The target is the bacterial recombination-associated protein RdgC: MLVRFVGFSIEVPDSLPLSELMASMASDYANFESADDIGRFMFIDDTSNDDYYLGLVVTVKNQRTFCELKENSGAFKIQVNSLEDDSRIMDFNFFVINKASGVGLYQHYHQSCSIGQAMRSMKKKFLRLKEVRKEAKKVEVLESGKSEGAATKAAGRQYKGTFKWQVLISRESLPSLLSEMEKIKSLEFDFAYLEPEARYFSQLSGYVRKQRKKFSFSTSAPFSGVLEAVVSSVEQAIGQDEAEQGKVFATDGDGIDRIIRIQNQPDNFGEYDYDELASHISELEVSDFASSWVTEKLIEICIEHDEIFEASIR

The starting binder is a 63-residue minibinder: SEEEKKKELERLQKYYAQLQAMLRELQEQLANTDSEKQRNLLQGLINIVRFMMSQVQRQMAAV

The predicted pose of the binder on its target:
Amino acid sequence: MLVRFVGFSIEVPDSLPLSELMASMASDYANFESADDIGRFMFIDDTSNDDYYLGLVVTVKNQRTFCELKENSGAFKIQVNSLEDDSRIMDFNFFVINKASGVGLYQHYHQSCSIGQAMRSMKKKFLRLKEVRKEAKKVEVLESGKSEGAATKAAGRQYKGTFKWQVLISRESLPSLLSEMEKIKSLEFDFAYLEPEARYFSQLSGYVRKQRKKFSFSTSAPFSGVLEAVVSSVEQAIGQDEAEQGKVFATDGDGIDRIIRIQNQPDNFGEYDYDELASHISELEVSDFASSWVTEKLIEICIEHDEIFEASIR
Amino acid sequence: SEEEKKKELERLQKYYAQLQAMLRELQEQLANTDSEKQRNLLQGLINIVRFMMSQVQRQMAAV
């Protein structure tokens, strides 16, 4: 069974920054799974590393093997007592997020907590935190003597926006992913230098650090034509190293808006045998997840690919 | 079979007692820890054990 490291990115509005969400989550390890026979708990460490938020998802699945948990001298240890998928009692998913960029790396294996489920949990906690902040703002405005309508409006204006996340993909994987979309709305590229055709750029030369181009598609444009044009444009711009990154804004088959972030990256950031992972987490104290071999490996890979995981720093 | 149900219930009761002991130990550690970070982690572990205990209770009720 293979273990893979999957890249992802998070975007949050300035009014409720990622640091505030992570600090809130670092003190709240409630079960985020809705099913009665599965428990999922997310641990966040926002203090042990200056550059990365460190995370662990613990999933509790098979209750019949609880008697194999071992008591240790004043420490709660998680036993990995089965390597067979159908007899595992717990799953563990380690992840890291660069504090400056919001770009992270998620450790996953078959039938463990998906990055989608982990990110939906974060979004749910973001929305709860947003509501708390909005209510606090409403109280503040009401206490200043304004109406309830004015208070609600002020809170809504201050706390605009939502939690967005994307899985990072290679150029080779883009055509297959886009073919599953209902609609392609826009395409965006970031460039590190001025393009020769921009007549106003000569006046800005020497001051520009980044140029962003966005192409919005007509709602009447044929889907297959837009898909082919987007794939071709991505190959030319990113595949030939003209753009640093690109984003495709699409709507999936359920009508949900998606942001697809394209990078010059491998299809995955590493593969390991599950037995190797298991050897490093067996007897690990859960309170020590932030200093685990897995966490250190994830950070090492993020540093090796700093053009991806630290891009917004630049 | 009634014999199989009795054995399963005894197994679940033993598991529940083990989880109760783990919960007590974690609660004692929580009471003795001055670090806010460690208190938060211990509360997370307590939440996991309480979930496991709830699951065992449901399984015992279904036997």

The site on RdgC combines a nonpolar strand surface, including Phe41, Phe43 and Val60, with a short helix around Cys67 and loops bearing Tyr29, Asp36, Gly74, Phe76 and Val286. The binder's first helix lies along Cys67 and the Gly74 loop, while its second crosses the strands. All structures and outcomes here are computed rather than measured, and real binding may differ. Each mutant is made from, and compared with, the best design so far, called the baseline.

## Ser1 to Gly

Changing the binder's Ser1 to Gly is predicted to be favorable for binding RdgC. Neither residue keeps a steady contact with the target from this position at the tip of the chain, so the interface does not explain the gain. Gly1 enters the baseline.

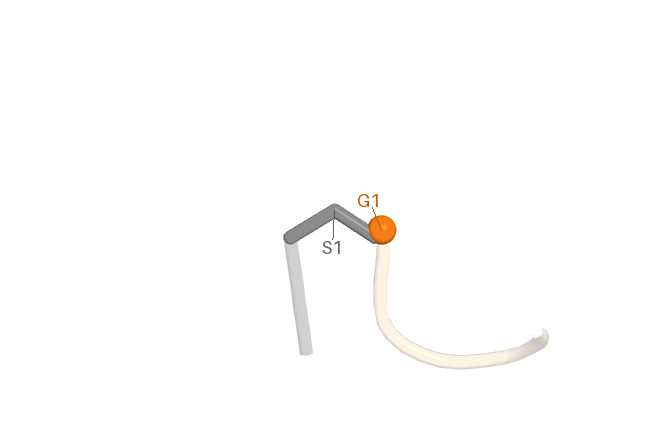
Ser1 to Gly, with no target residue near enough to draw; close-ups show the old side chain in gray, the new one in orange and target residues in blue. In every panel, a dashed line is a polar contact in that particular model; the text follows the consensus of the predictions, so the two can differ.

## Arg58 to Tyr

The predicted affinity with Arg58 changed to Tyr trails the baseline's by a wide margin. Late in the second helix, Arg58 donates a hydrogen bond to the backbone of the target's Asp36. Tyrosine finds no lasting partner, and a new contact between the binder's Ile48 and the target's Phe76 does not compensate. A flexible, positive side chain probably suits this acidic loop better than a rigid ring. Arg58 stays.

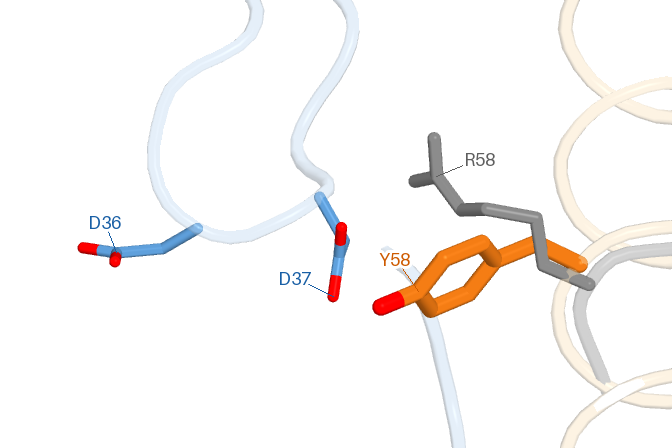
Arg58 to Tyr, beside the target's Asp36 and Asp37.

## Leu45 to Arg

The model suggests that Leu45 to Arg leaves affinity far lower than before. Leucine, in the middle of the second helix, rests against the target's Phe76 and Val286. With arginine, no reliable binding arrangement emerges. The likely cause is the cost of stripping water from a long, charged side chain and forcing it among nonpolar groups. Leu45 is retained.

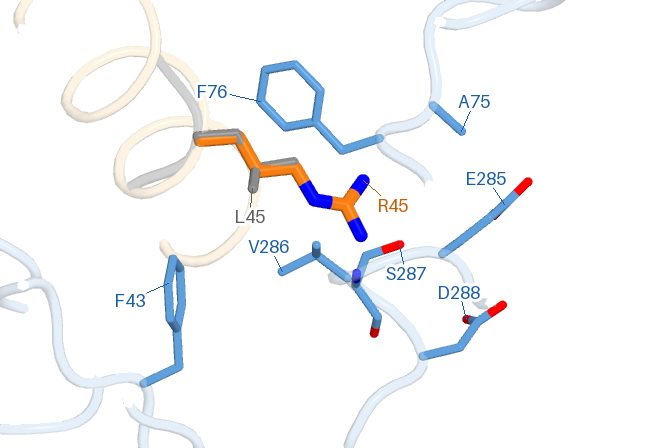
Leu45 to Arg, laid onto the earlier design's pose, near the target's Phe43, Phe76 and Val286.

## Gln18 to Tyr and Ile48 to Leu

If Gln18 to Tyr and Ile48 to Leu are tested together, the mutant is expected to come out far behind the baseline. Gln18, on the first helix, has no steady target contact, whereas Ile48, on the second, sits against the target's Phe41, Phe43 and Val58. The mutant cannot be placed on RdgC with confidence. Moving a side-chain branch could spoil a close fit at position 48, but the new tyrosine could also be responsible. Neither change is kept.

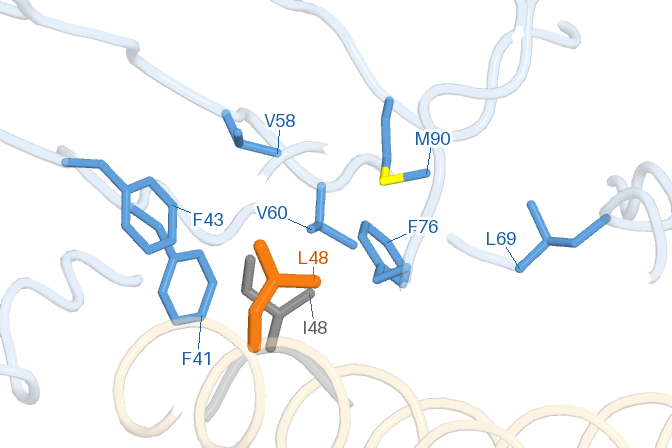
Ile48 to Leu, among target residues including Phe41, Phe43 and Val58.

## Glu25 to Ala

Glu25 to Ala is computed to be strongly unfavorable. The glutamate lies against the target's Gly74, which the short alanine no longer steadily reaches. The binder shifts, and its second helix loses both the hydrogen bond from Lys37 to the target's Thr47 and the packing of Leu41 on the target's Tyr29. A long side chain against the glycine loop may therefore help position the whole binder. Glu25 remains.

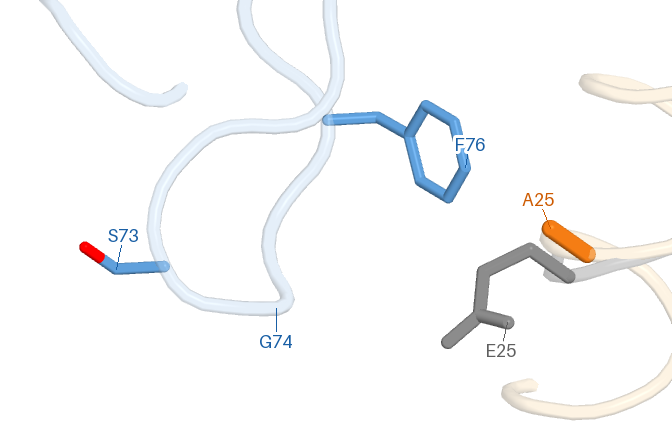
Glu25 to Ala, facing the target's Ser73, Gly74 and Phe76.

## Gln29 to Arg

The predicted affinity conferred by Gln29 to Arg exceeds that of the baseline. Both side chains reach from the end of the first helix to hydrogen-bond with the backbone of the target's Gly74. The differences appear elsewhere: the binder's Tyr15 gains contact with the target's Leu69, and its Ile48 and Met52 with the target's Phe76. Arginine may preserve the polar link while letting the nonpolar surfaces settle closer together. Arg29 joins Gly1 in the baseline.

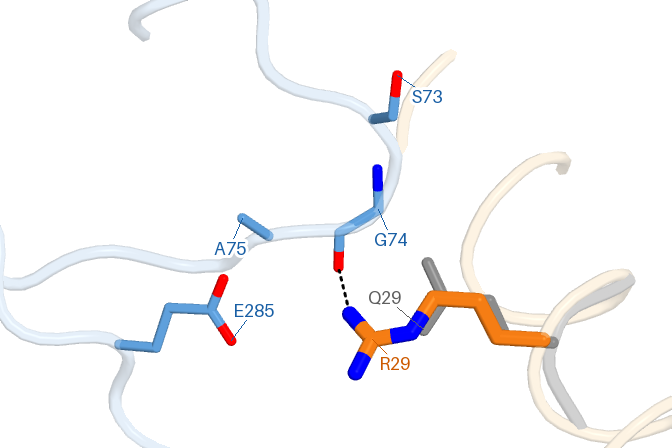
Gln29 to Arg, near the target's Gly74 and Glu285.

## Glu25 to Tyr

According to the model, Glu25 to Tyr lowers affinity. Tyrosine keeps the glutamate's packing and backbone hydrogen bond at the target's Gly74, and touches Glu71 in place of Ser73. The binder's Leu41 gains the target's Ser287, but Tyr15 parts from Leu69 and Leu45 from Phe43. Reaching the loop may explain why tyrosine costs less than alanine does, while its bulk may disturb packing farther away. The baseline keeps Glu25.

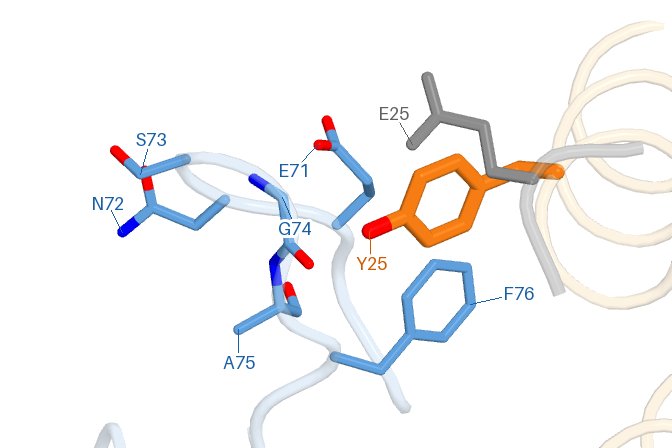
Glu25 to Tyr, along the target's Glu71, Ser73 and Gly74.

## Leu41 to Ile

A mutant with Leu41 changed to Ile is expected to come out about level with the baseline. Leucine, early in the second helix, contacts the target's Tyr29 and Phe43, whereas isoleucine leans on Ser287. The binder's Gln55 also loses a hydrogen bond to the backbone of the target's Asp37. This pose seems to tolerate the exchange, but with no clear gain Leu41 stays.

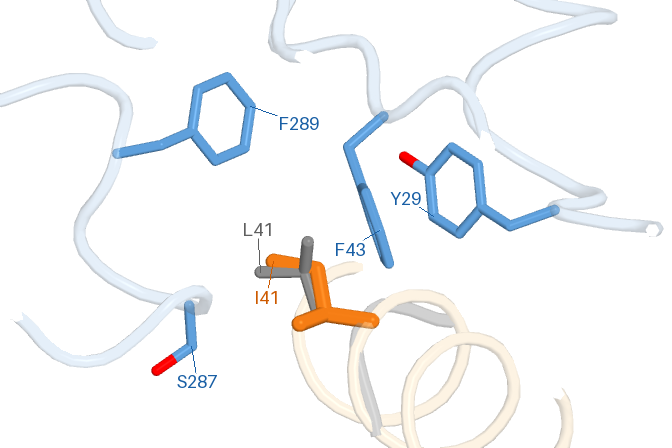
Leu41 to Ile, among the target's Tyr29, Phe43 and Ser287.

## Met22 to Gln and Met52 to Asn

Met22 to Gln together with Met52 to Asn is predicted to favor binding. On the first helix, Met22 offers only packing against the target's Phe76. Glutamine keeps that contact, adds Gly74, and hydrogen-bonds to the backbone of Ser73 and Ala75. On the second helix, Met52 lies against the target's Val60, Phe76 and Met90, while asparagine only grazes Val60, Phe66 and Ala75.

The binder moves to a new pose. Its Leu12 meets the target's Cys67, and its Gln18 packs against Glu71 and bonds to that residue's backbone. In exchange, Arg29 gives up its bond to Gly74, Tyr15 leaves Leu69, and Leu45 leaves Phe43. The new hydrogen bonds plausibly outweigh these losses, although neither change can be credited alone. Both enter the baseline.

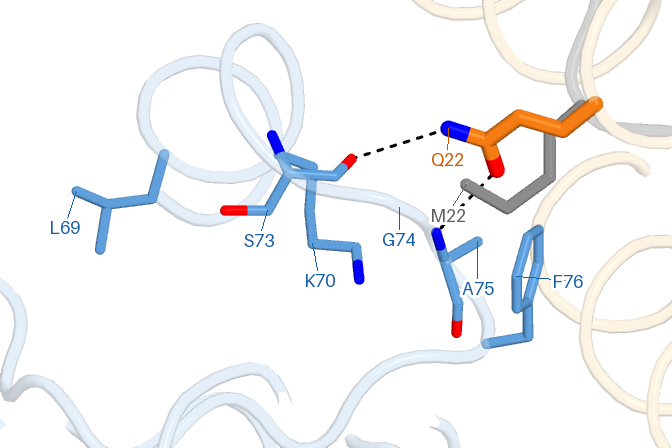
Met22 to Gln, against the target's Ser73, Gly74, Ala75 and Phe76.

## Leu41 to Ile with Gln22 and Asn52 present

In this baseline, the predicted affinity with Leu41 changed to Ile falls far short. Leucine now spans the target's Tyr29 and Ser287, and isoleucine holds only Ser287. The pose shifts: the binder's Asn40 gains a hydrogen bond to the backbone of the target's Ala26, but Leu12 loses Cys67 and Gln18 loses its hold on Glu71. Isoleucine also misses Tyr29 in the earlier, neutral case, so the penalty seems to depend on the pose and its new first-helix contacts. Leu41 is kept.

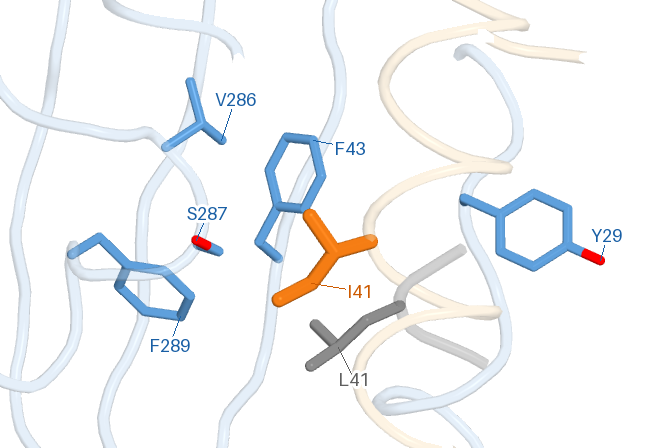
Leu41 to Ile, with the target's Tyr29, Val286 and Ser287.

## Gln38 to Arg

The model puts affinity much lower after Gln38 to Arg. Glutamine, near the start of the second helix, has no stable target partner. Arginine forms a salt bridge with the target's Asp288, while the binder's distant Leu12 loses contact with Cys67. An exposed ion pair often adds little because water competes for both charges, but the contacts do not fully explain so large a drop. Gln38 stays.

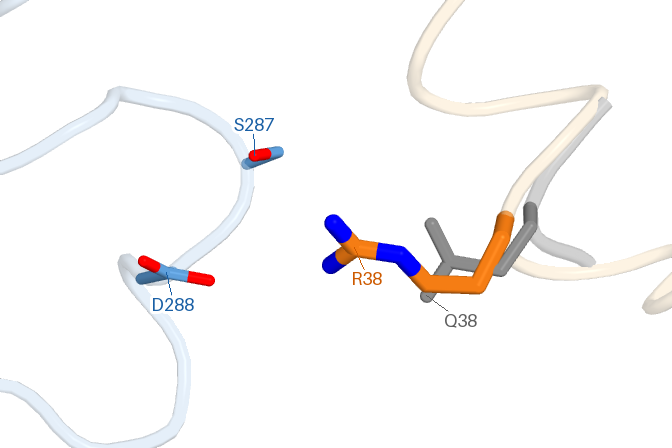
Gln38 to Arg, next to the target's Ser287 and Asp288.

## Gln22 to Thr

If tested, Gln22 to Thr is expected to finish far behind the baseline. Threonine merely brushes the target's Lys70, giving up glutamine's backbone hydrogen bonds to Ser73 and Ala75 and its packing on Gly74 and Phe76. The binder's Ile48 gains Phe76, but Leu26 loses it, Leu12 leaves Cys67, and Gln18 no longer bonds to Glu71. Polarity alone appears insufficient without the reach that glutamine and methionine share. Gln22 remains.

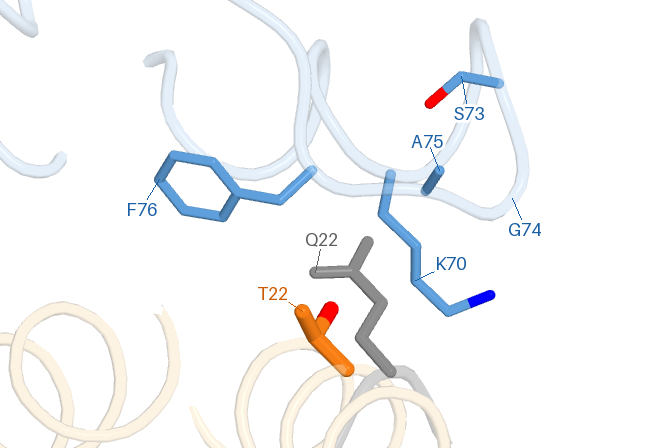
Gln22 to Thr, near the target's Lys70 and the loop from Ser73 to Phe76.

## Leu45 to Val

Leu45 to Val has essentially no predicted effect on binding. Valine retains the target's Phe76 and Val286 and trades Glu285 and Ser287 for Phe43. The binder's Tyr15 gains a hydrogen bond to the target's Gln63 and Ile48 reaches Val58, while the bonds from Gln18 to Glu71 and from Gln22 to Ser73 disappear. Set beside the arginine mutant, this suggests that nonpolar character matters more here than exact shape. Leu45 stays in the baseline.

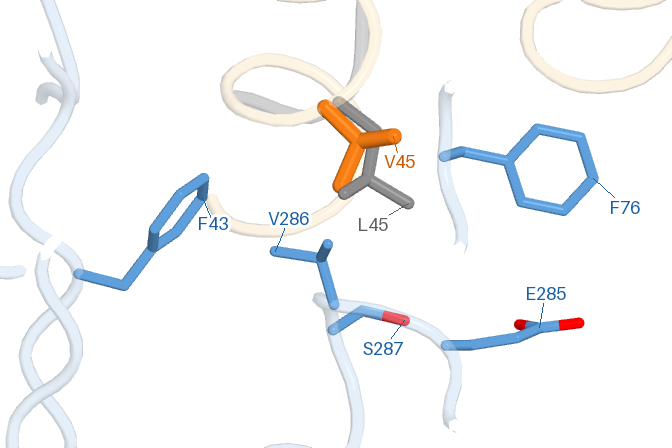
Leu45 to Val, among the target's Phe43, Phe76 and Val286.

## Ile48 to Tyr

The computed affinity conferred by Ile48 to Tyr lies far below the baseline's. Isoleucine fits against the target's Phe41 and Phe43, and with tyrosine the model finds no convincing complex. The larger ring and its hydroxyl are probably hard to accommodate in this nonpolar space. The earlier double mutant containing Leu48 is consistent with a demanding fit, though it cannot establish one. Ile48 is retained.

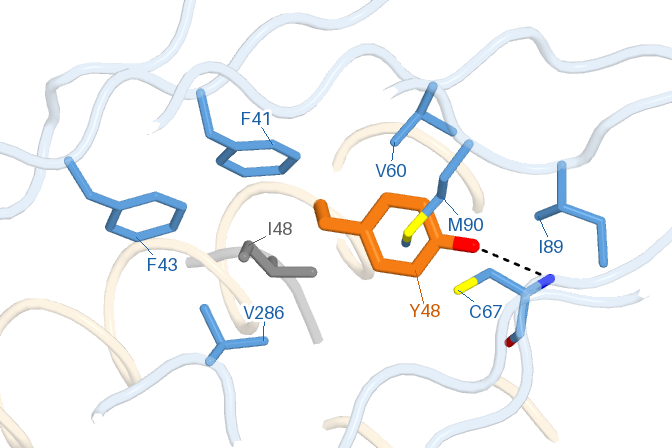
Ile48 to Tyr, among target residues including Phe41, Phe43 and Val60.

## Leu41 to Ile and Gln59 to Asn

The model suggests that Leu41 to Ile with Gln59 to Asn leaves affinity far lower than before. Isoleucine again keeps the target's Ser287 and loses Tyr29. Near the end of the second helix, both Gln59 and its replacement only skim the target around Gln63. The binder gains packing on Gly74 through Glu25 and on Phe76 through Ile48 and Val49, but loses the Tyr15 contact with Phe66 and the bonds from Gln18 to Glu71 and Gln22 to Ser73. Ile41 alone is strongly unfavorable in this baseline, so it could account for the result. Neither change is adopted.

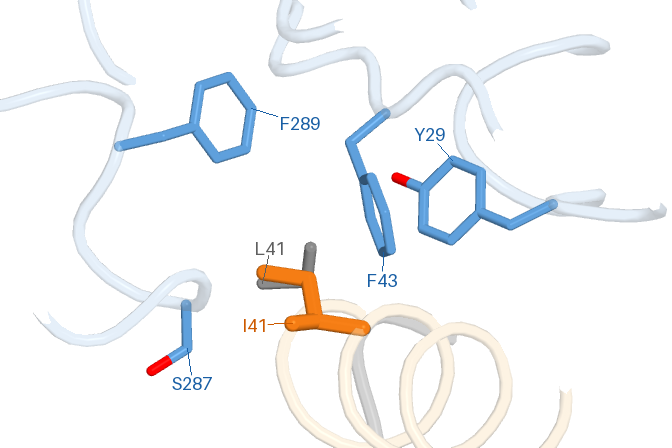
Leu41 to Ile, beside the target's Tyr29, Phe43 and Ser287.

## The resulting binder

The best design carries Ser1 to Gly, Met22 to Gln, Gln29 to Arg and Met52 to Asn. It is predicted to bind far better than the starting design, with a confidently modelled interface.

Its sequence is: GEEEKKKELERLQKYYAQLQAQLRELQERLANTDSEKQRNLLQGLINIVRFNMSQVQRQMAAV

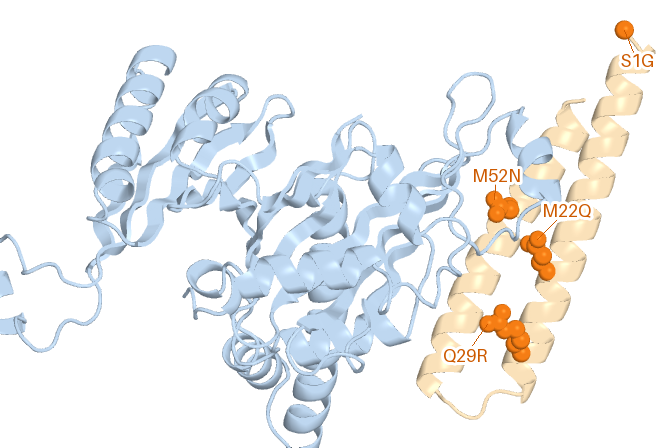
The whole final complex, with the target in pale blue, the binder in pale orange and the side chains that differ from the start as orange spheres.

## What RdgC asks of a binder

The predictions favor a nonpolar center on the binder's second helix. Ile48 lies against the target's Phe41 and Phe43, and leucine or valine at position 45 covers Phe76 and Val286. Leu41 reaches the target's Tyr29, and Phe51, never varied, covers Ile38, Gly39, Phe41 and Val60.

Around this center, they favor long polar side chains, several of which bond to the target's backbone. Gln22, introduced with Asn52, engages Ser73 and Ala75, Gln18 engages Glu71, and Arg58 engages Asp36. Glutamate is the preferred residue of those tried at position 25, although it is not among the final steady contacts. Arg29 ends in a salt bridge with the target's Glu285, and the unvaried Lys37 forms another with Asp45.

The predictions disfavor arginine at binder position 45, tyrosine at 25, 48 or 58, short side chains at 22 or 25, and isoleucine at 41 in the final pose. They also disfavor Arg38 despite its salt bridge, so a new contact is best judged by what happens across the whole interface.